User: The target is a HipA domain-containing protein from Rhabdochlamydia, possibly just one domain of it.

Target sequence: MAYWLCKRSIEYAYHLMAKTAHLCVSEAKLFPSKKGPGYFGVKRFDRVDGRRVHMHTISGLVHADYRFPSLDYETIMKATLWLTKDSQEGEKQFRATVFNVLSHNRDDHSKNFSFLMDEKGVWRVSPAYDLTFSSGPSGEHCSMIMKEGKNPTLSHLLKLAEISNIKKQKALQIIDEVKMAMAKWRNFAKDLGLSSTSFKMVQTALNHVNKTVFS

Starting minibinder: MKKYNEKRLDELAAKATPKAKRKFYRKARRAIRRAKRRGDKSEPQLELLIVLIAIQVFDADEEEQAR

In silico complex, binder last:
Amino acid sequence: MAYWLCKRSIEYAYHLMAKTAHLCVSEAKLFPSKKGPGYFGVKRFDRVDGRRVHMHTISGLVHADYRFPSLDYETIMKATLWLTKDSQEGEKQFRATVFNVLSHNRDDHSKNFSFLMDEKGVWRVSPAYDLTFSSGPSGEHCSMIMKEGKNPTLSHLLKLAEISNIKKQKALQIIDEVKMAMAKWRNFAKDLGLSSTSFKMVQTALNHVNKTVFS
Amino acid sequence: MKKYNEKRLDELAAKATPKAKRKFYRKARRAIRRAKRRGDKSEPQLELLIVLIAIQVFDADEEEQAR
């Protein structure tokens, strides 16, 4: 019994870029349709081998009115390290952060961050989900990167890595891998038949972010 | 259940200042009571909740003292 979530073409292109950038993502599949362009399915990660895997989102807890200040990536990284006790999980979360910055995924609020816990009580970062091109409020990231929401730079990302106990050399390697994956946007957009308008909108944003981060 | 919550609170507070510990315990215990009155937060959800509260409280305390 397969559990699949329907995704739009631009979300699928972002899924392919995330895969190229070595993010942890779920399996994806194209489901064609006779009456339209079809749809793209991404496998659910809260069901593994017929067993439910418990997903725990940050937003579910904030909604319970705990007077939590605005979410930022420092908080996400600290929660990740504390829960998982695993530097590899910290690197996964940092890579996802870099992807959101470089891919112009700015609707990156607390609903998009979750953790899984297995039967042995071991916490892990969930597969990345809801990856897409998006503007945040006033064009800024919903979740700030070292107190910057509008124009994150390489310096902001490296400082986040430092407080997350990720060595500078490893952080630079992750950033470069994600940067190279952004170069695949043109190929994925073409292969998936995205409109010229959609292609240009995203490409323009990716170019601007690249200039801002790496200038 | 009672042991799990208290042990976890103690672990999170281990390195905090006395002032930050008191604030953390107060906020965490209140939040846990609210969650349980709503008919349940599983033990893993309670752990995530208290971790987020700890970060909130301890980061604010560190920033205040760094000034």

Expert: All the structures and binding outcomes here come from prediction, not from measurement.

User: Does P to L at position 44 impair binding of this binder to the target?

Expert: Yes, predicted binding is impaired. P44, in the binder's third helix, nestles against the target's strand residues H56, M117 and W123. With leucine there, the mutant cannot be placed on the target with confidence. Proline's compact ring probably fits where a longer, branched side chain does not. The starting design stays.

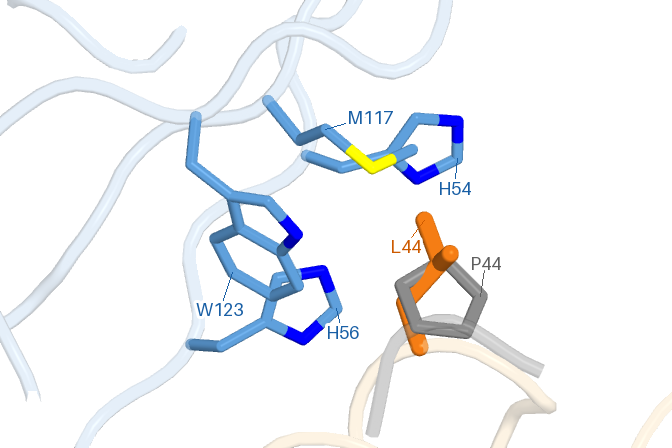
P to L at position 44 beside target H54, H56, M117 and W123, with the old side chain gray, the new one orange and target residues blue. Throughout, dashed lines are the polar contacts of just the one model drawn; a bond that most other predictions lack is treated as absent in the text.

User: Assess whether R to N at position 8 damages binding to the target.

Expert: It doesn't; predicted binding is stable. R8, in the first helix, holds its positive charge near the target's K85, while asparagine only grazes target W82. Removing a possible repulsion brings no clear benefit, so R8 stays.

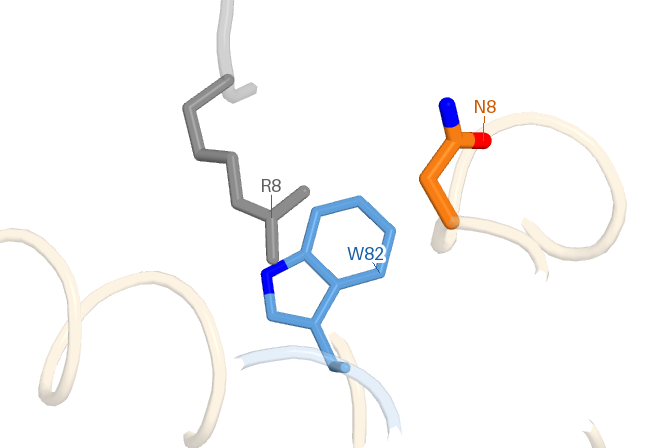
R to N at position 8 near target W82, with the old binder laid onto the new pose.

User: Is a mutant with R to Y at position 38 and I to V at position 55 likely to gain or lose affinity?

Expert: Likely neither; predicted affinity holds. In the second helix, R38 rests against target A64, whereas tyrosine finds no lasting partner. In the third, I55 lies against the target helix bearing T75, K78 and A79, and the smaller valine still reaches T75 and K78. These losses seem tolerable together, but neither edit is kept.

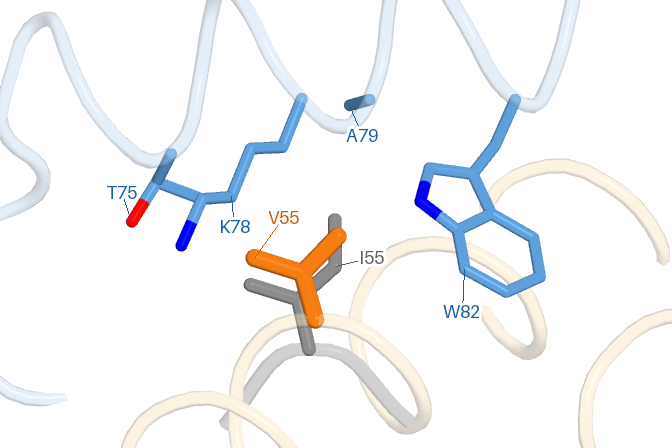
I to V at position 55, with target T75, K78, A79 and W82.

User: Is L to F at position 48 something I'd regret ordering, binding-wise?

Expert: Probably; predicted binding gets worse. L48 sits in the middle of the third helix's binding face, among target H56, L61 and F115. The mutant has no dependable modelled placement. Phenylalanine is hydrophobic too, so the likely trouble is shape: a broad, rigid ring in a space suited to leucine. L48 stays.

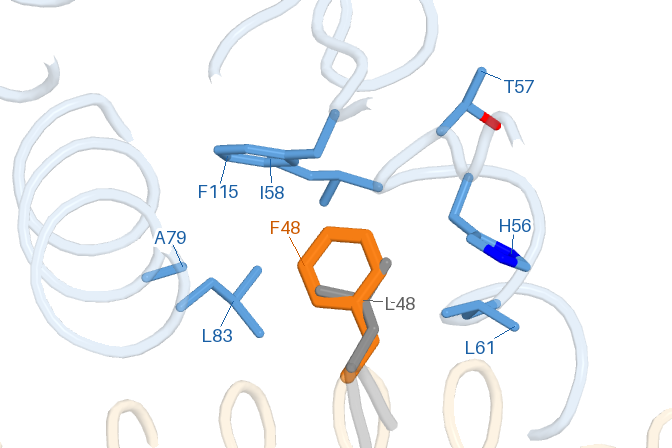
L to F at position 48, amid target residues including H56, L61 and F115.

User: Is complex formation favoured or disfavoured by A to I at position 31 together with I to F at position 55?

Expert: Strongly disfavoured, in the prediction. A31, in the second helix, touches target Y66, and I55 meets target T75, K78 and A79. After the edits, no convincing complex emerges. Both add bulk where the proteins already touch, so crowding is plausible, but either or both could be responsible. Both are dropped.

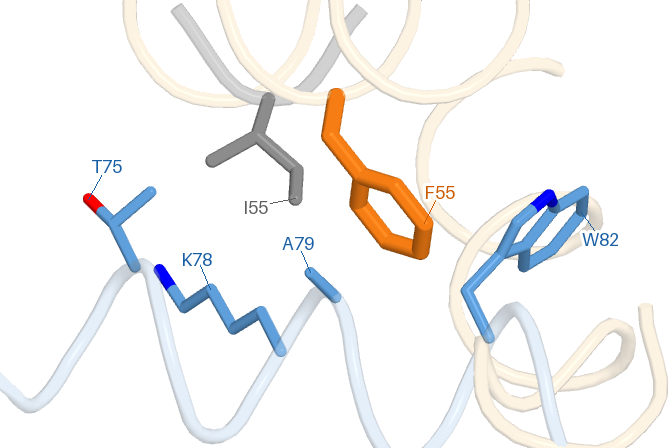
I to F at position 55 near target T75, K78, A79 and W82, with the mutant laid onto the earlier design's pose.

User: Does N to L at position 5 impair binding?

Expert: No, it improves predicted binding. Neither residue makes a persistent contact from this spot in the first helix, so direct contacts don't explain the gain. Elsewhere, binder R8 gains a hydrogen bond to the backbone of target W82, binder E11 forms a salt bridge with target K85, and binder K41 meets target L61, while binder R38 leaves target A64. Leucine favours helices more than asparagine does and may steady this one. This mutant becomes the best design so far.

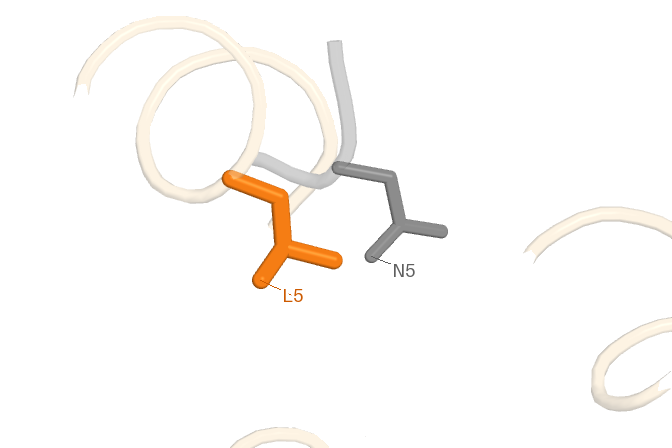
N to L at position 5, with no target residue close enough to be drawn.

User: Assess whether E to F at position 11 damages binding.

Expert: It does; predicted binding suffers. E11, in the first helix, pairs its negative charge with K85 on a target loop. Phenylalanine cannot form that salt bridge and finds no stable contact in its place, and binder K41 also loses target L61. The missing charge pair is a likely cause, and E11 stays.

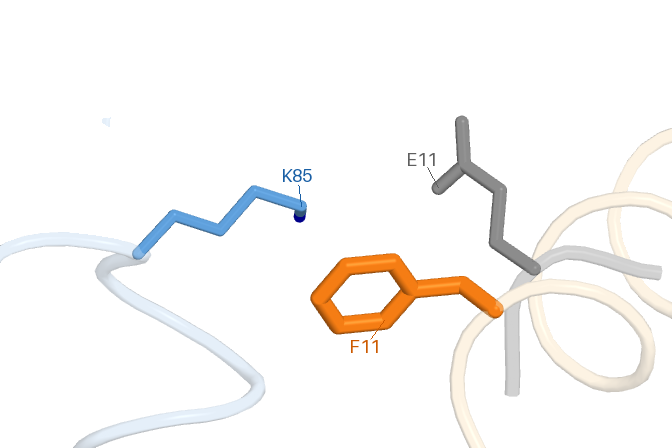
E to F at position 11, with target K85.

User: Is a mutant with S to Y at position 42 and L to H at position 48 likely to gain or lose affinity?

Expert: Likely to lose a great deal of predicted affinity. S42, in the loop before the third helix, only brushes target H56, while L48 here fits against target H56, L61 and L83. The mutant yields no reliable bound arrangement. A polar ring probably suits this largely hydrophobic site poorly, in keeping with the phenylalanine result, though the tyrosine may share the blame. Neither edit is kept.

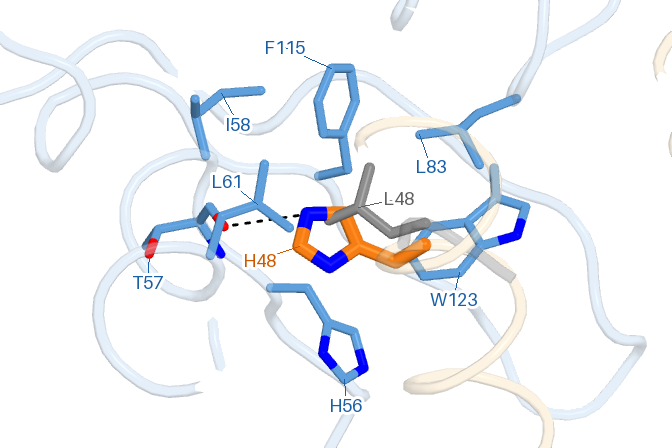
L to H at position 48, amid target residues including H56, L61, L83 and F115.

User: Would I regret ordering Q to L at position 45?

Expert: Probably; predicted binding gets worse. Q45, early in the third helix, spans target H56 and L61, but leucine keeps only L61. Binder K41 also loses target L61, and binder Q56 loses target F68. A new salt bridge from binder R34 to target D65 evidently doesn't compensate. Glutamine's reach and polar tip may suit the histidine better, and it stays.

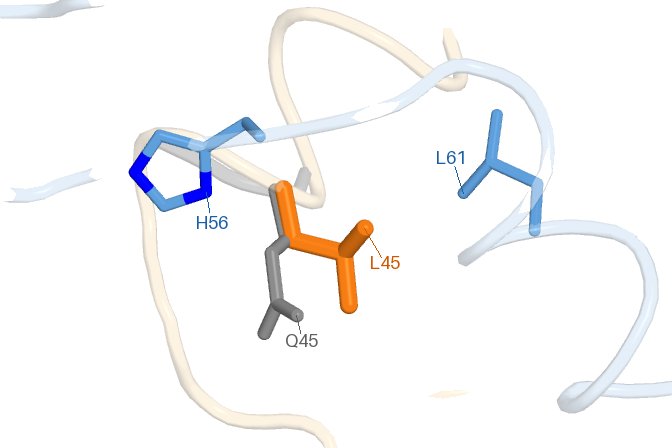
Q to L at position 45, with target H56 and L61.

User: Is complex formation favoured or disfavoured by E to K at position 47?

Expert: Disfavoured, by prediction. E47, in the third helix, lies against target L83 and W123 and hydrogen bonds to the latter. Lysine still touches W123 but loses the bond and L83. Glutamate can accept a hydrogen bond from tryptophan's ring NH and lysine cannot, which may outweigh the contacts binder R8 and D59 gain with target W82 and K78, respectively. E47 stays.

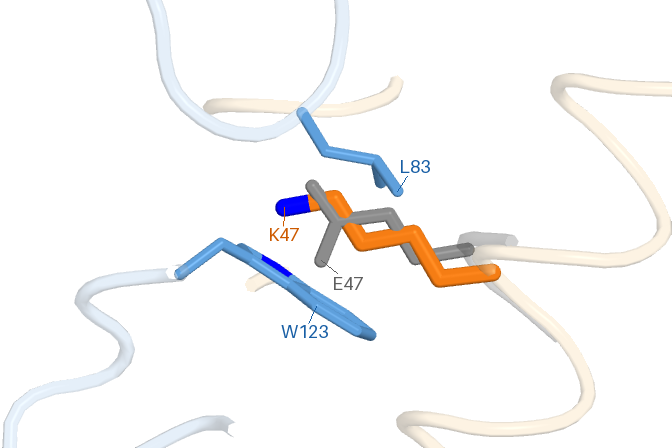
E to K at position 47, with target L83 and W123.

User: Does I to L at position 53 impair binding?

Expert: No, it improves predicted binding. This third-helix position trades target Y66 for F68 on the same loop, and the binder settles differently. Binder K2 now hydrogen bonds to the backbone of target G121, and binder Y4 to that of target L83, which it also leans against. Binder R8 loses its bond to target W82 but escapes the like charge of target K85, and binder E11 loses its salt bridge. Leucine branches farther from the backbone than isoleucine, which may permit a better overall fit. This is now the best design so far.

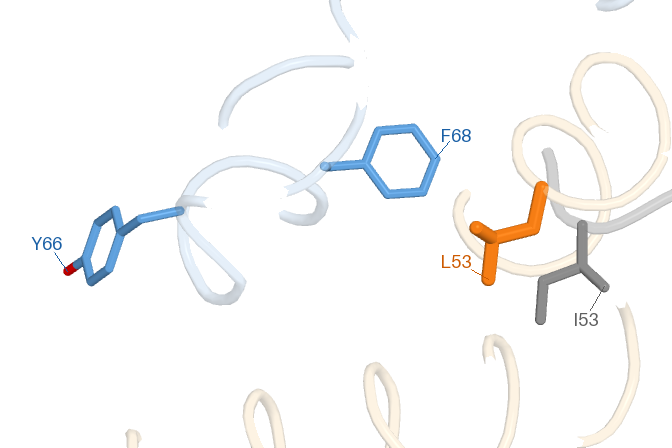
I to L at position 53, with target Y66 and F68.

User: Assess whether T to R at position 17 damages binding.

Expert: It doesn't; predicted binding is stable. In this binder loop, neither threonine nor arginine engages the target consistently, so the added charge seems to have nothing to act on. T17 stays.

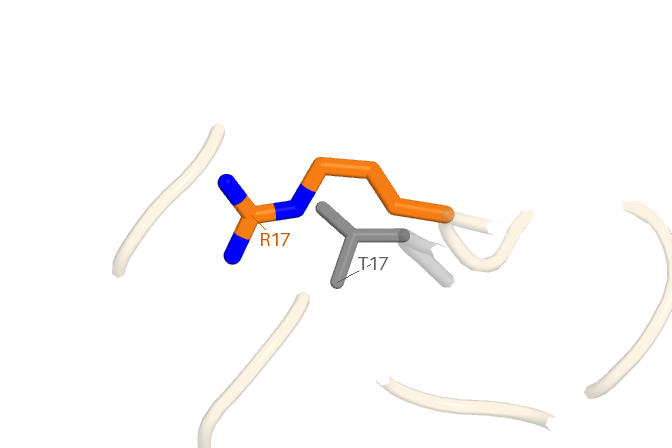
T to R at position 17, with no target residue near enough to be drawn.

User: Is Y to R at position 4 likely to gain or lose affinity?

Expert: Likely to gain predicted affinity. Y4, in the first helix, touches target L83 and K85 and bonds to the L83 backbone. Arginine instead lies against target G121 and hydrogen bonds to its backbone, taking over from binder K2. As the binder repositions, its L5 leaves target W82 and L83, while its R8 bonds to both their backbones and rests against L83. Long arginine side chains are well suited to donating hydrogen bonds to exposed carbonyls, which may explain the gain. This mutant becomes the best design so far.

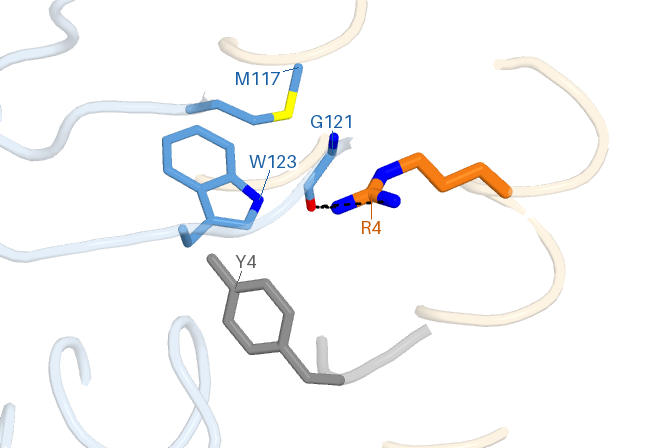
Y to R at position 4 near target M117, G121 and W123, with the old binder laid onto the new pose.

User: Is R to D at position 4 something I'd regret ordering?

Expert: Probably; predicted binding gets worse. The short, acidic aspartate gives up target G121 and forms a salt bridge with target K85. Binder E11, which has regained that partner in the best design so far, loses it, and binder R8 loses target L83. Binder L5 and R8 pick up contact with target W82, and binder E47 with target L83, but the exchange seems a poor one. Unlike tyrosine and arginine, aspartate cannot donate a side-chain hydrogen bond to a backbone carbonyl. R4 stays.

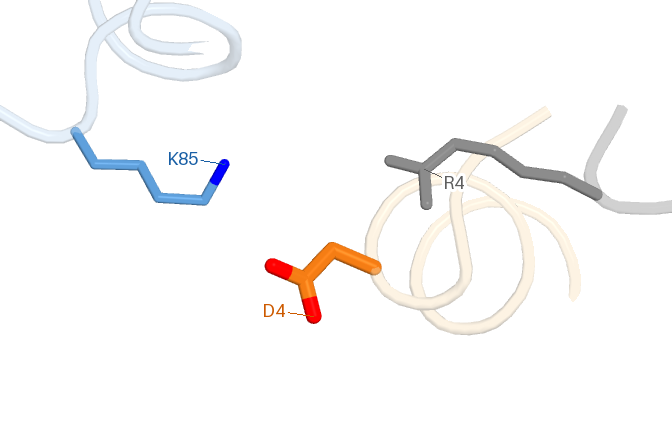
R to D at position 4 near target K85, with the old binder laid onto the new pose.

User: Is complex formation favoured or disfavoured by K to S at position 2 together with K to M at position 15?

Expert: Favoured, in the prediction. Position 2, at the binder's tip, has no lasting target contact before or after. K15, in the first helix, has none either, but methionine settles against target W82. A flexible hydrophobic chain on an aromatic ring is a plausible source of the gain, though this mutant alone cannot separate the edits. Both enter the best design so far.

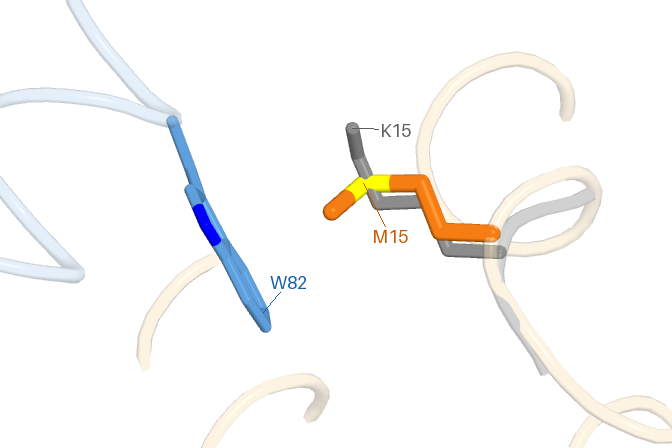
K to M at position 15, with target W82.

User: Does M to A at position 15 impair binding?

Expert: Yes, predicted binding is impaired. Alanine is too short to keep methionine's contact with target W82. Since binder S2 is unchanged, this supports a contribution from methionine itself, without showing whether serine helps. M15 stays.

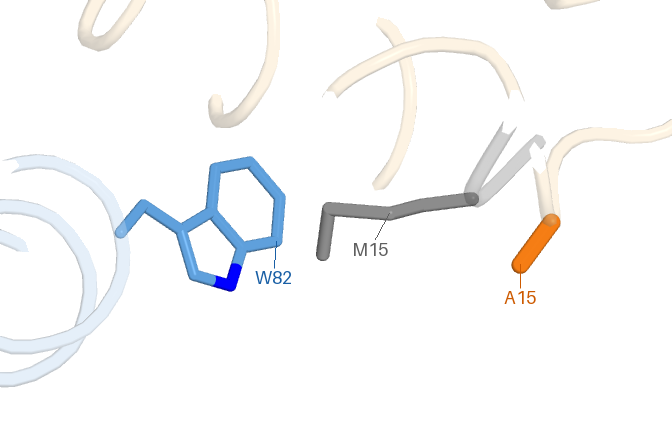
M to A at position 15, with target W82.

User: Which design comes out best overall?

Expert: The one carrying K to S at position 2, Y to R at 4, N to L at 5, K to M at 15 and I to L at 53. Its modelled interface is confident, and it is predicted to bind far better than the start.

Final sequence: MSKRLEKRLDELAAMATPKAKRKFYRKARRAIRRAKRRGDKSEPQLELLIVLLAIQVFDADEEEQAR

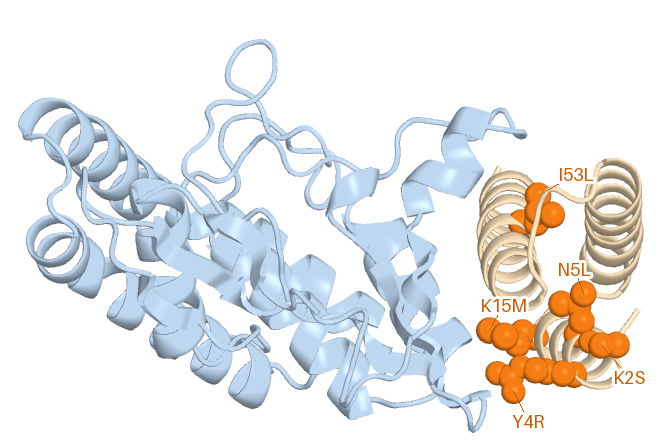
The whole final complex, with the target pale blue, the binder pale orange and side chains that differ from the start as orange spheres.

User: What does this target want from a binder?

Expert: The predictions favour a closely fitted, mostly hydrophobic third helix. It needs compact P44 against target H56, M117 and W123, leucine at 48 against target H56, L61 and F115, and leucine at 53 against target F68. Binder L49, V51, L52 and I55 extend that face, though their individual contributions are not isolated. Target W82 is covered by binder L12, M15, A54, I55 and F58, with a long hydrophobic side chain preferred at 15.

Around this core, they favour specific polar partners: binder R4 for the backbone of target G121, binder Q45 beside target H56, binder E47 for target W123 and binder E11 for target K85. Binder R8 also bonds to the backbone of target W82 and L83, although asparagine does as well in the starting design.

They disfavour leucine at 44, rings at 48, extra bulk at 31 and 55 together, hydrophobic replacements at 11 or 45, and charge reversal at 4 or 47.